# Mutating a Minibinder Against SaeR

Our target is the response regulator SaeR, from Staphylococcus.

Target sequence: MKYKALIIEDDVEIAHIISLNLARLDTHATIAYTGDDGLSKALSSTYDLIILDLMLPGKTGNELMKELKKNITAKIIVVSAKSEVNEKVELLLSGADDYITKPFSKAEFMARVQVQLRNIQASTMPTVLKWKALELNPTKRTVYINEHYLELTNTEFDILALLLTQPETPFTKRQLYETLQGLYIGDDNTINVHISNLRKKLSLYSDDPYIKTVWGIGFMLV

Starting binder sequence: SEEAKKMRERRSLIVQLIIKGFNYKKEKSPKKKEKLKKIAVDLARRLARAGGAEPAREVLAEYLQ

Predicted structure:
């Protein structure tokens, strides 16, 4: 079989169903029925994928997941009854690559596993966006054009940042508004005002037009 | 190419997540804050599924704790 998986699940019937479904995905499964056995097996062998039930006797599933992520590189799919937004944030922060809420269908389980098997090697993402003379840092919220710092409002910055993710690609006013949700005050003319102000600020340090109006569609970085 | 399109999509998701995280921290209305948090979690899950689980975790840790 092409992949190795570890199933950490105390319910024997559920563990066997998961093992059978993984076999259909060319994945050999080892089963651990306790958190301690699961951790021991994960540290003594190399796995591509771990299926972890949070409701385990002994060590809590969250504690186990944190220990696993410190020591291994396997993709981790969590199976959980937890549905609250805060709980989902905690799962992702603790190292989960995805989660499946109980009860789940076979089809949903298979789809989630297939995604993770395809993503075993994740690529590095750039932290700074560059386009022609523009350089924007999304986390520091800084932007330079021709090495000059641009002092932008939060809305102007967010619009420019979004345009910089896909240069030469039109964004509708609706797409810009949805990304700015929670900051929108007014109608579609509010986006036009922000674009106009952004164009003026860019023109202070460049003769090139950076933002094009695409009639009937919206705006594009050029 | 398909790889170039996937990389652009991951980049777009990471920037959108950063924007929502920043706006979440700045927002004072509890109702709007909750809505922003739900959107940010969905973006983070989509980014993780697109192969950006580590950047998703970094942004969640910075903005949503």
């Amino acid at each position: 079989m092409k992949y190795k998986a570890l199933i950490i699940e105390d319910d024997v019937e559920i563990a066997h169903i998961i093992s059978l479904n993984l076999a259909r995905l060319d994945t050999h499964a080892t089963i651990a029925y306790t958190g301690d056995d699961g951790l021991s097996k994960a540290l003594s062998s190399t796995y591509d994928l771990i299926i972890l039930d949070l409701m385990l006797p002994g060590k809590t599933g969250n504690e186990l997941m944190k220990e696993l992520k410190k020591n291994i590189t396997a993709k981790i799919i969590v199976v959980s009854a937890k549905s609250e937004v805060n709980e989902k944030v905690e799962l992702l922060l603790s190292g989960a690559d995805d989660y499946i809420t109980k009860p789940f269908s076979k089809a949903e389980f298979m789809a989630r596993v297939q995604v993770q098997l395809r993503n075993i090697q994740a690529s590095t993402m750039p932290t700074v966006l560059k386009w022609k003379a523009l350089e924007l840092n999304p986390t520091k919220r800084t932007v330079y054009i021709n090495e000059h710092y641009l002092e932008l409002t939060n809305t102007e910055f967010d619009i420019l940042a979004l345009l910089l993710t896909q240069p030469e690609t039109p964004f509708t006013k609706r797409q810009l508004y949805e990304t700015l949700q929670g900051l929108y005050i007014g109608d579609d003319n509010t986006i036009n005002v922000h674009i106009s102000n952004l164009r003026k600020k860019l023109s202070l340090y460049s003769d090139d037009p950076y933002i094009k109006t695409v009639w009937g569609i919206g705006f594009m970085l050029v | 190419s398909e790889e170039a399109k996937k990389m652009r999509e991951r980049r777009s998701l990471i920037v959108q997540l950063i924007i929502k995280g920043f706006n979440y921290k700045k927002e004072k209305s509890p109702k709007k804050k909750e809505k922003l948090k739900k959107i940010a979690v969905d973006l983070a899950r989509r980014l993780a599924r697109a192969g950006g689980a580590e950047p998703a975790r970094e942004v969640l840790a910075e903005y949503l704790q």

Every structure and binding outcome we discuss comes from computation, and none has been measured.

## Round 1: Lys6 to Arg

We begin in the binder's first helix with Lys6 to Arg, and predicted binding is essentially unchanged. The lysine has no lasting partner, while the arginine sits near another positive charge, target Arg118. Binder Arg10 also loses touch with target Met125. The starting sequence remains our working design.

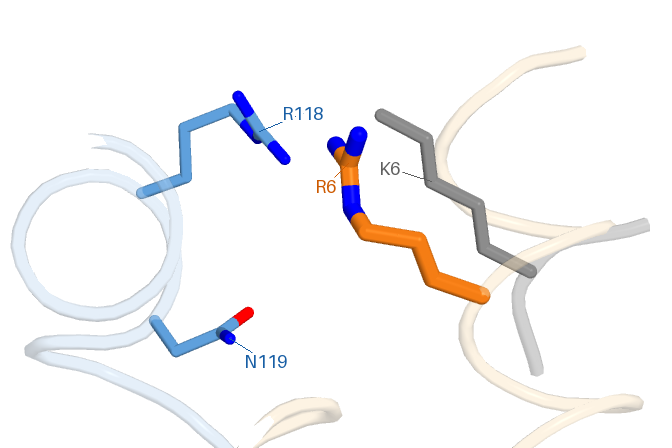
Lys6 to Arg, with the old side chain in gray, the new one in orange, and target Arg118 and Asn119 in blue. Each close-up shows one of several predicted models, with close polar atoms joined by dashes; only those that persist from model to model count as bonds in the text.

## Round 2: Ile19 to Leu and Gln65 to His

Next, Ile19 to Leu with Gln65 to His gives a comparable predicted binder. In the first helix, leucine keeps isoleucine's contact with target Asp158 and adds Ala161. At the binder's tail, histidine lets go of target Leu93. The effects may be small or may cancel, and we keep neither mutation.

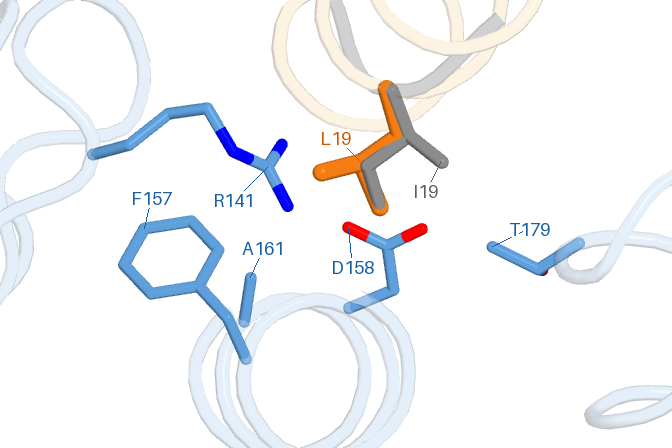
Ile19 to Leu, with target Asp158, Ala161 and Thr179.

## Round 3: Val15 to Phe

Val15 to Phe is computed to be unfavorable. This first-helix valine nestles against target Leu129, Ala161 and Thr165; with phenylalanine, the binder can no longer be placed reliably. A plausible reading is that the aromatic ring is too bulky for the space. Valine stays.

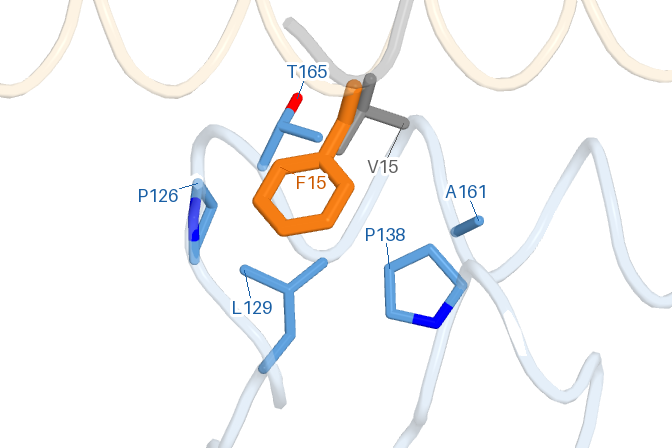
Val15 to Phe, among target Leu129, Ala161 and Thr165.

## Round 4: Lys35 to Gln

Over in the second helix, Lys35 to Gln is computed to be neutral. Neither side chain makes lasting contact with SaeR, which probably explains why the charge matters so little. We leave the working design alone.

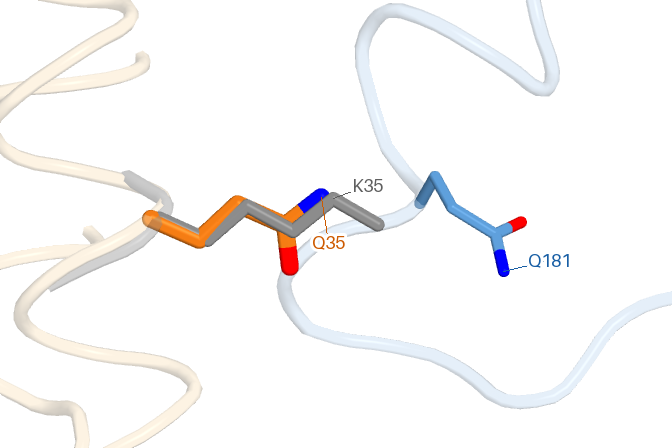
Lys35 to Gln, shown with target Gln181.

## Round 5: Phe22 to Glu and Leu47 to Val

Together, Phe22 to Glu and Leu47 to Val make a poorer predicted binder. Beforehand, the first-helix phenylalanine rests on target Arg141 and Asn154, and the second-helix leucine grazes target Met125. Afterward, we have no dependable structure to read. Target Asp158 might repel the glutamate, or valine might weaken its helix. We cannot separate the mutations, and we drop both.

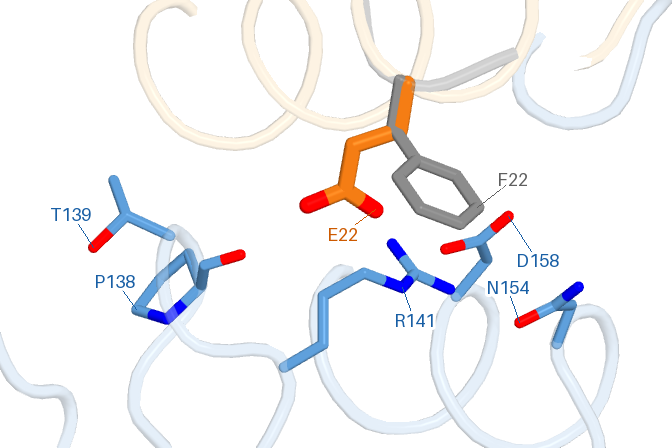
Phe22 to Glu, overlaid on the earlier design's pose, with target Arg141, Asn154 and Asp158.

## Round 6: Arg11 to Lys

With Arg11 to Lys, predicted binding holds level. The first-helix arginine lies against target Leu129 and hydrogen-bonds to the backbone of Thr165. Lysine loses that bond but leans on both residues, suggesting that a long aliphatic stem is enough here. We stay with arginine.

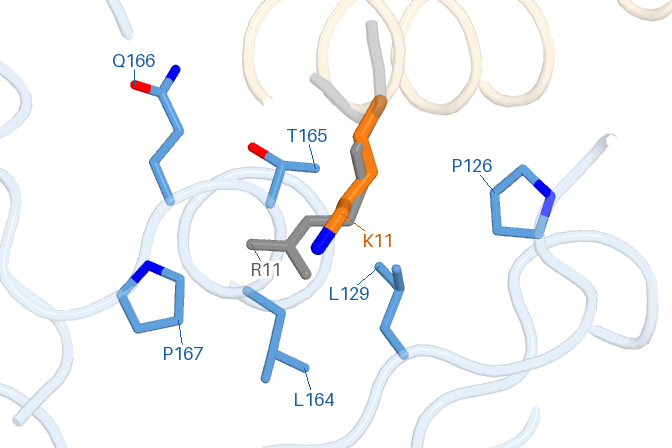
Arg11 to Lys, beside target Leu129 and Thr165.

## Round 7: Phe22 to Arg

Now take Phe22 to Arg, which yields a similar predicted binder. Arginine preserves the ring's contacts with target Arg141 and Asn154, adding a hydrogen bond to Asn154 and a salt bridge to Asp158. But it brings positive charge close to Arg141, and binder Arg11 and Arg57 lose hydrogen bonding to the target backbone. These costs may offset the gains. The working design is unchanged.

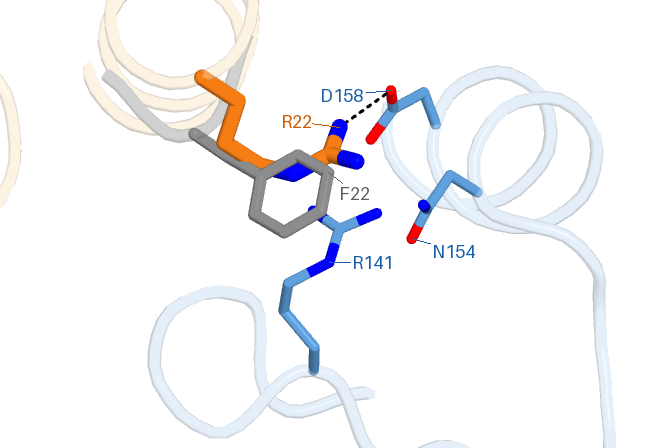
Phe22 to Arg, with target Arg141, Asn154 and Asp158.

## Round 8: Ile19 to Arg

Changing Ile19 to Arg produces a poorer predicted binder. Since isoleucine touches target Asp158, you might expect a salt bridge, yet no trustworthy bound arrangement emerges. Given that leucine appears tolerated, this site probably prefers a compact hydrophobic group to a long, charged one. We retain isoleucine.

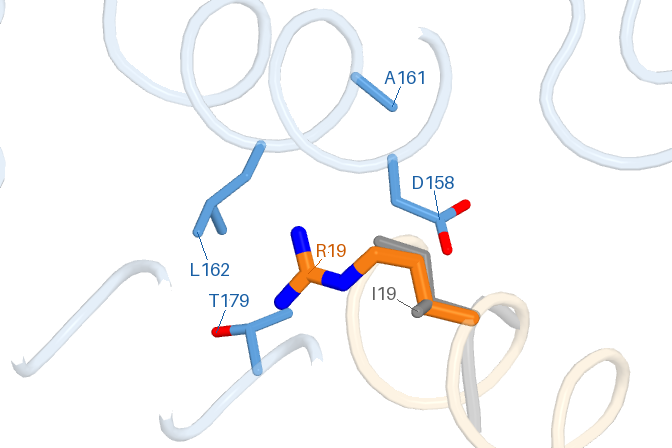
Ile19 to Arg, superimposed on the earlier design's pose, with target Asp158, Ala161 and Leu162.

## Round 9: Ser12 to Thr

Ser12 to Thr, in the first helix, is computed to be favorable. Serine only brushes target Thr165 and Gln166, whereas threonine hydrogen-bonds to both. Each has a hydroxyl, so the extra methyl may help by holding it in a useful orientation. Nearby, binder Arg8 settles against target Gln166. This becomes our working design.

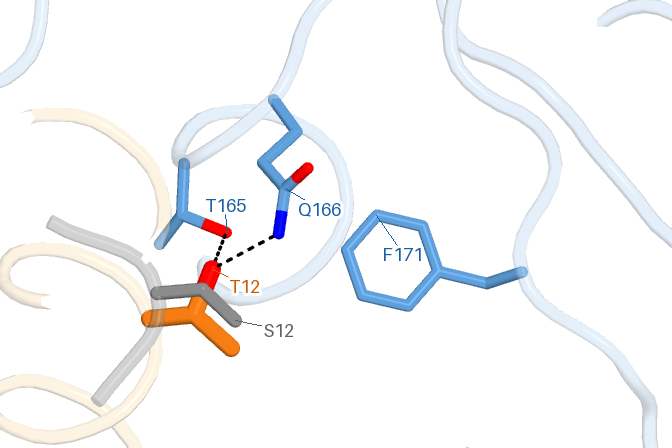
Ser12 to Thr, next to target Thr165 and Gln166.

## Round 10: Arg45 to Glu

Reversing a second-helix charge, Arg45 to Glu, gives a better predicted binder. Arginine forms a salt bridge with target Asp98 and bonds to the backbone of Tyr99, but lies near the target's positive Arg112. Glutamate pairs with target Lys88 instead and hydrogen-bonds to Tyr99. Finding a new partner while escaping repulsion likely explains the gain. We carry Glu45 forward with Thr12.

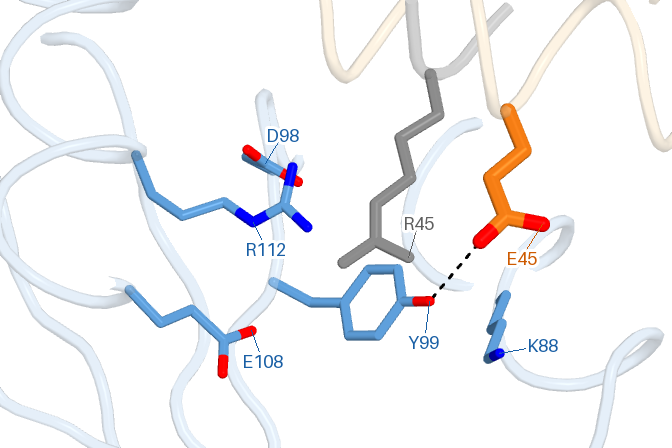
Arg45 to Glu, with target Lys88, Asp98, Tyr99 and Arg112.

## Round 11: Lys35 to Leu and Arg49 to Phe

Staying in that helix, Lys35 to Leu plus Arg49 to Phe is computed to be unfavorable. Position 35 remains out of contact. Phenylalanine lies against target Ala111, Arg112 and Val115, but gives up arginine's salt bridge to Asp98 and hydrogen bond to Tyr99. Those losses may outweigh relief from repulsion by Arg112, though neither mutation is tested alone. We discard the pair.

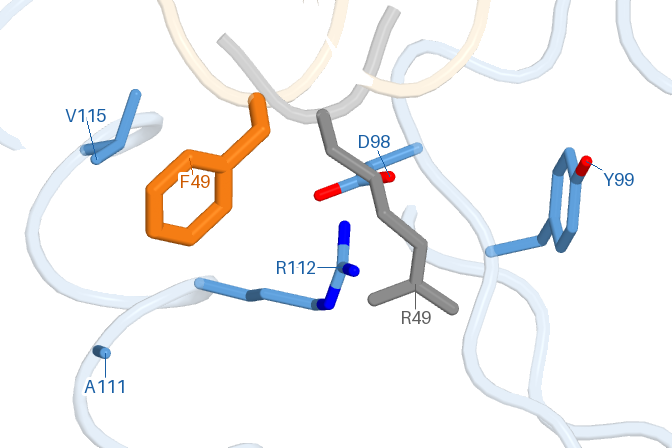
Arg49 to Phe, with target Asp98, Tyr99, Arg112 and Val115.

## Round 12: Ala53 to Leu

In the third helix, Ala53 to Leu leaves us with a poorer predicted binder. Both side chains touch target Asp97, so the added bulk finds no new partner. Other contacts shift, with binder Val41 and Ala48 leaving target Val89 and Leu92. Leucine may disturb how the helices sit, and we keep alanine.

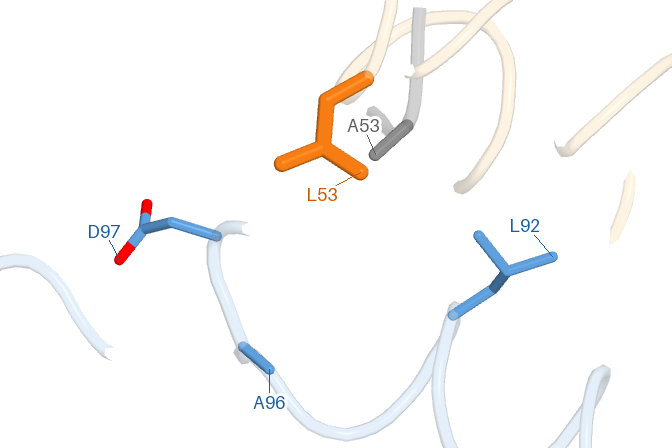
Ala53 to Leu, near target Leu92, Ala96 and Asp97.

## Round 13: Ile18 to Asn and Lys35 to Glu

The combination of Ile18 to Asn and Lys35 to Glu is computed to be unfavorable. In the first helix, asparagine still meets target Pro138 and Thr139, even hydrogen-bonding to the latter, but loses Met125. Binder Thr12 also loses its hydrogen bonds, while Glu35 finds no partner. Perhaps the new bonds cannot repay the cost of burying a polar group, although the paired change leaves the cause open. Neither mutation goes forward.

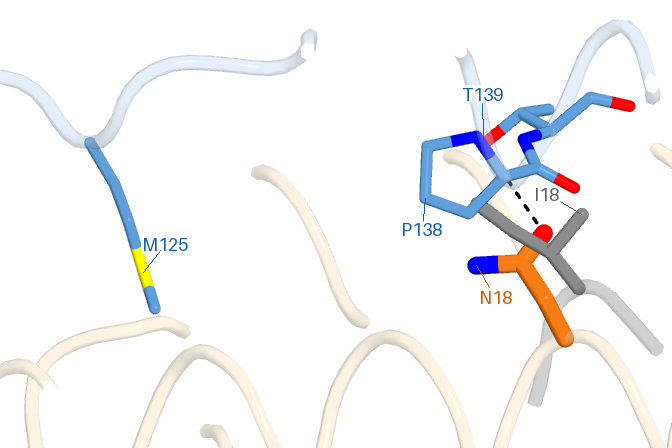
Ile18 to Asn, with target Met125, Pro138 and Thr139.

## Round 14: Lys26 to Gln and Ala48 to Lys

When Lys26 to Gln joins Ala48 to Lys, we get a poorer predicted binder. Position 26 loses a glancing contact with target Asn154. In the second helix, Lys48 keeps alanine's contact with target Leu92 and bonds to the backbone of Leu92 and Ala96. However, neighboring binder Arg49 loses its salt bridge to target Asp98, possibly a bad trade. We set both mutations aside.

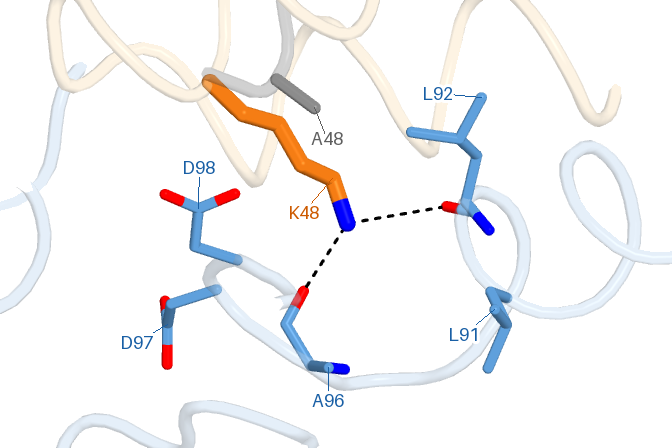
Ala48 to Lys, alongside target Leu92, Ala96 and Asp98.

## Round 15: Arg8 to Lys

Back in the first helix, Arg8 to Lys makes little difference to predicted binding. Either side chain rests against target Gln166, so the two long, positive residues seem interchangeable here. The working design keeps arginine.

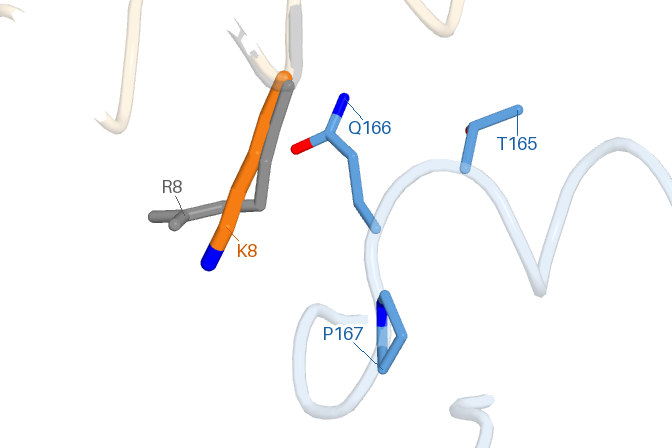
Arg8 to Lys, with target Thr165, Gln166 and Pro167.

## Round 16: Pro55 to Thr and Arg57 to Val

Pro55 to Thr and Arg57 to Val, both in the third helix, give a far poorer predicted binder. Threonine firms up proline's faint contact with target Met125. Valine loses everything arginine reaches on the target: packing against Leu92, Leu93 and Gly95, backbone hydrogen bonds, and a salt bridge to Asp97. Binder Glu45 also loses its bonds to target Lys88 and Tyr99. Losing the arginine is a plausible cause, but replacing proline could also reshape the helix. We keep neither change.

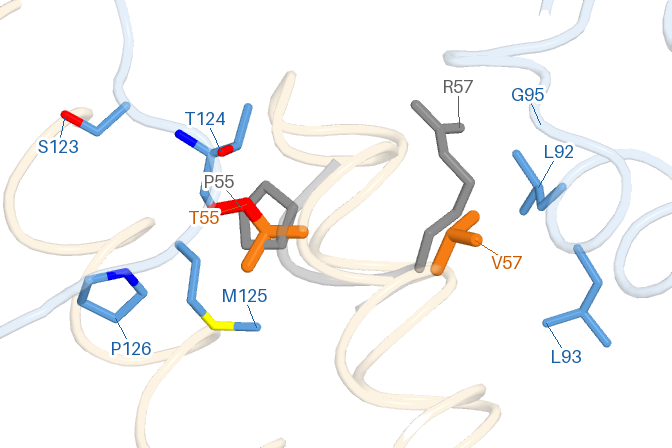
Arg57 to Val and Pro55 to Thr, with target Leu92, Leu93, Gly95 and Met125.

## Round 17: Ile14 to Trp and Phe22 to Arg

Pairing Ile14 to Trp with Phe22 to Arg is computed to be favorable. Where the first-helix isoleucine touches target Met125, tryptophan spreads across Met125, Thr127 and Pro138. Arg22, like phenylalanine, lies against target Arg141, despite their shared charge. Because Arg22 alone is neutral in round 7, the broad ring is the likelier contributor, although that comparison uses an earlier design. Both mutations enter the working design.

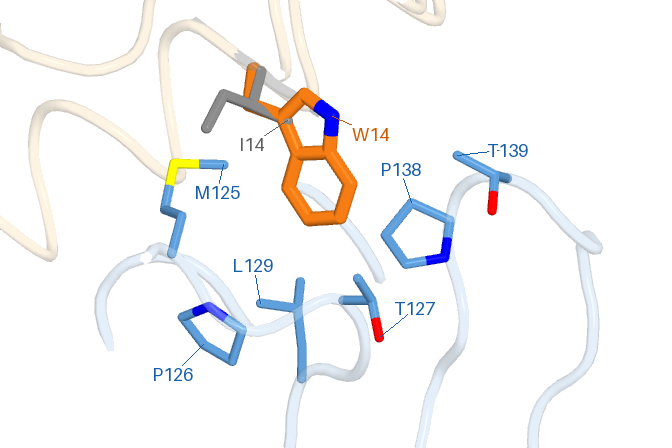
Ile14 to Trp, with target Met125, Thr127 and Pro138.

## Round 18: Lys37 to His

Lys37 to His, in the second helix, is an equivalent predicted binder. Lysine touches target Val85 and hydrogen-bonds to Asn86, while histidine only skims them. New packing, including binder Val41 against target Val89, may compensate. Lysine stays.

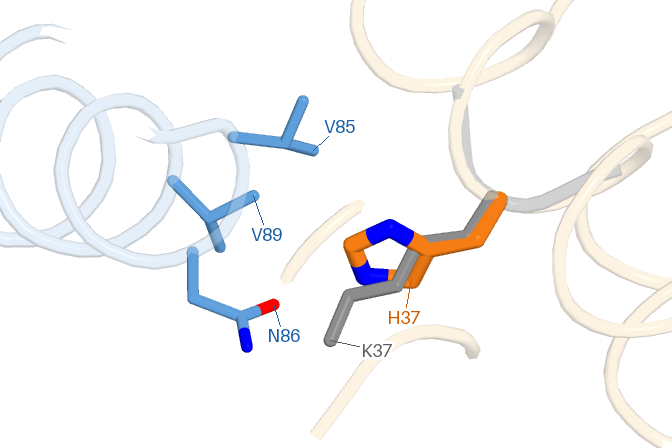
Lys37 to His, beside target Val85, Asn86 and Val89.

## What SaeR wants from a binder

Our best design combines Ser12 to Thr, Ile14 to Trp, Phe22 to Arg and Arg45 to Glu. It is a far better predicted binder than the start, and its interface is modelled with confidence.

Final binder sequence: SEEAKKMRERRTLWVQLIIKGRNYKKEKSPKKKEKLKKIAVDLAERLARAGGAEPAREVLAEYLQ

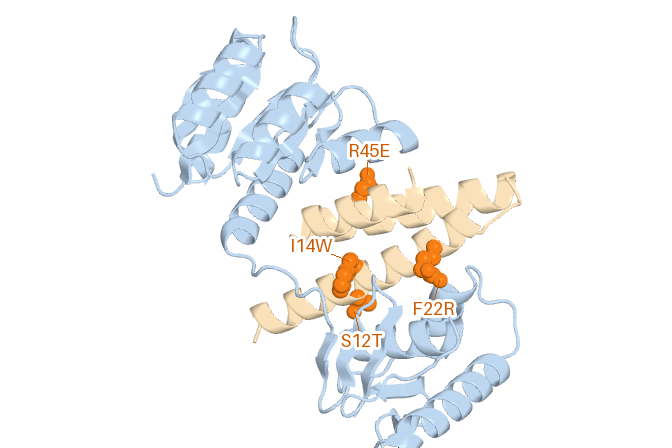
The whole final complex, with SaeR in pale blue, the binder in pale orange, and side chains that differ from the start as orange spheres.

So what do the predictions favor? Along the binder's first helix, they favor hydrophobic side chains sized to their sites: a broad aromatic at 14 over target Met125 and Pro138, a small valine at 15, and aliphatic residues at 18 and 19. Beside these, binder Thr12 hydrogen-bonds to target Thr165 and Gln166. Positions 8 and 11 accept arginine or lysine, and 22 accepts phenylalanine or arginine.

On the other helices, they favor well-placed charges: glutamate at 45 for target Lys88, and probably arginine at 49 for target Asp98. They also support a small residue at 53 and, on the evidence of a paired change, a long arginine at 57 reaching the target backbone around Leu92 and Gly95.

They argue against added bulk at binder positions 15 and 53, and against arginine at 19. Less certainly, since these come in pairs, they disfavor asparagine at 18, glutamate at 22 and lysine at 48. And a new hydrogen bond is no guarantee of better predicted binding, so we should always ask which existing contacts it costs.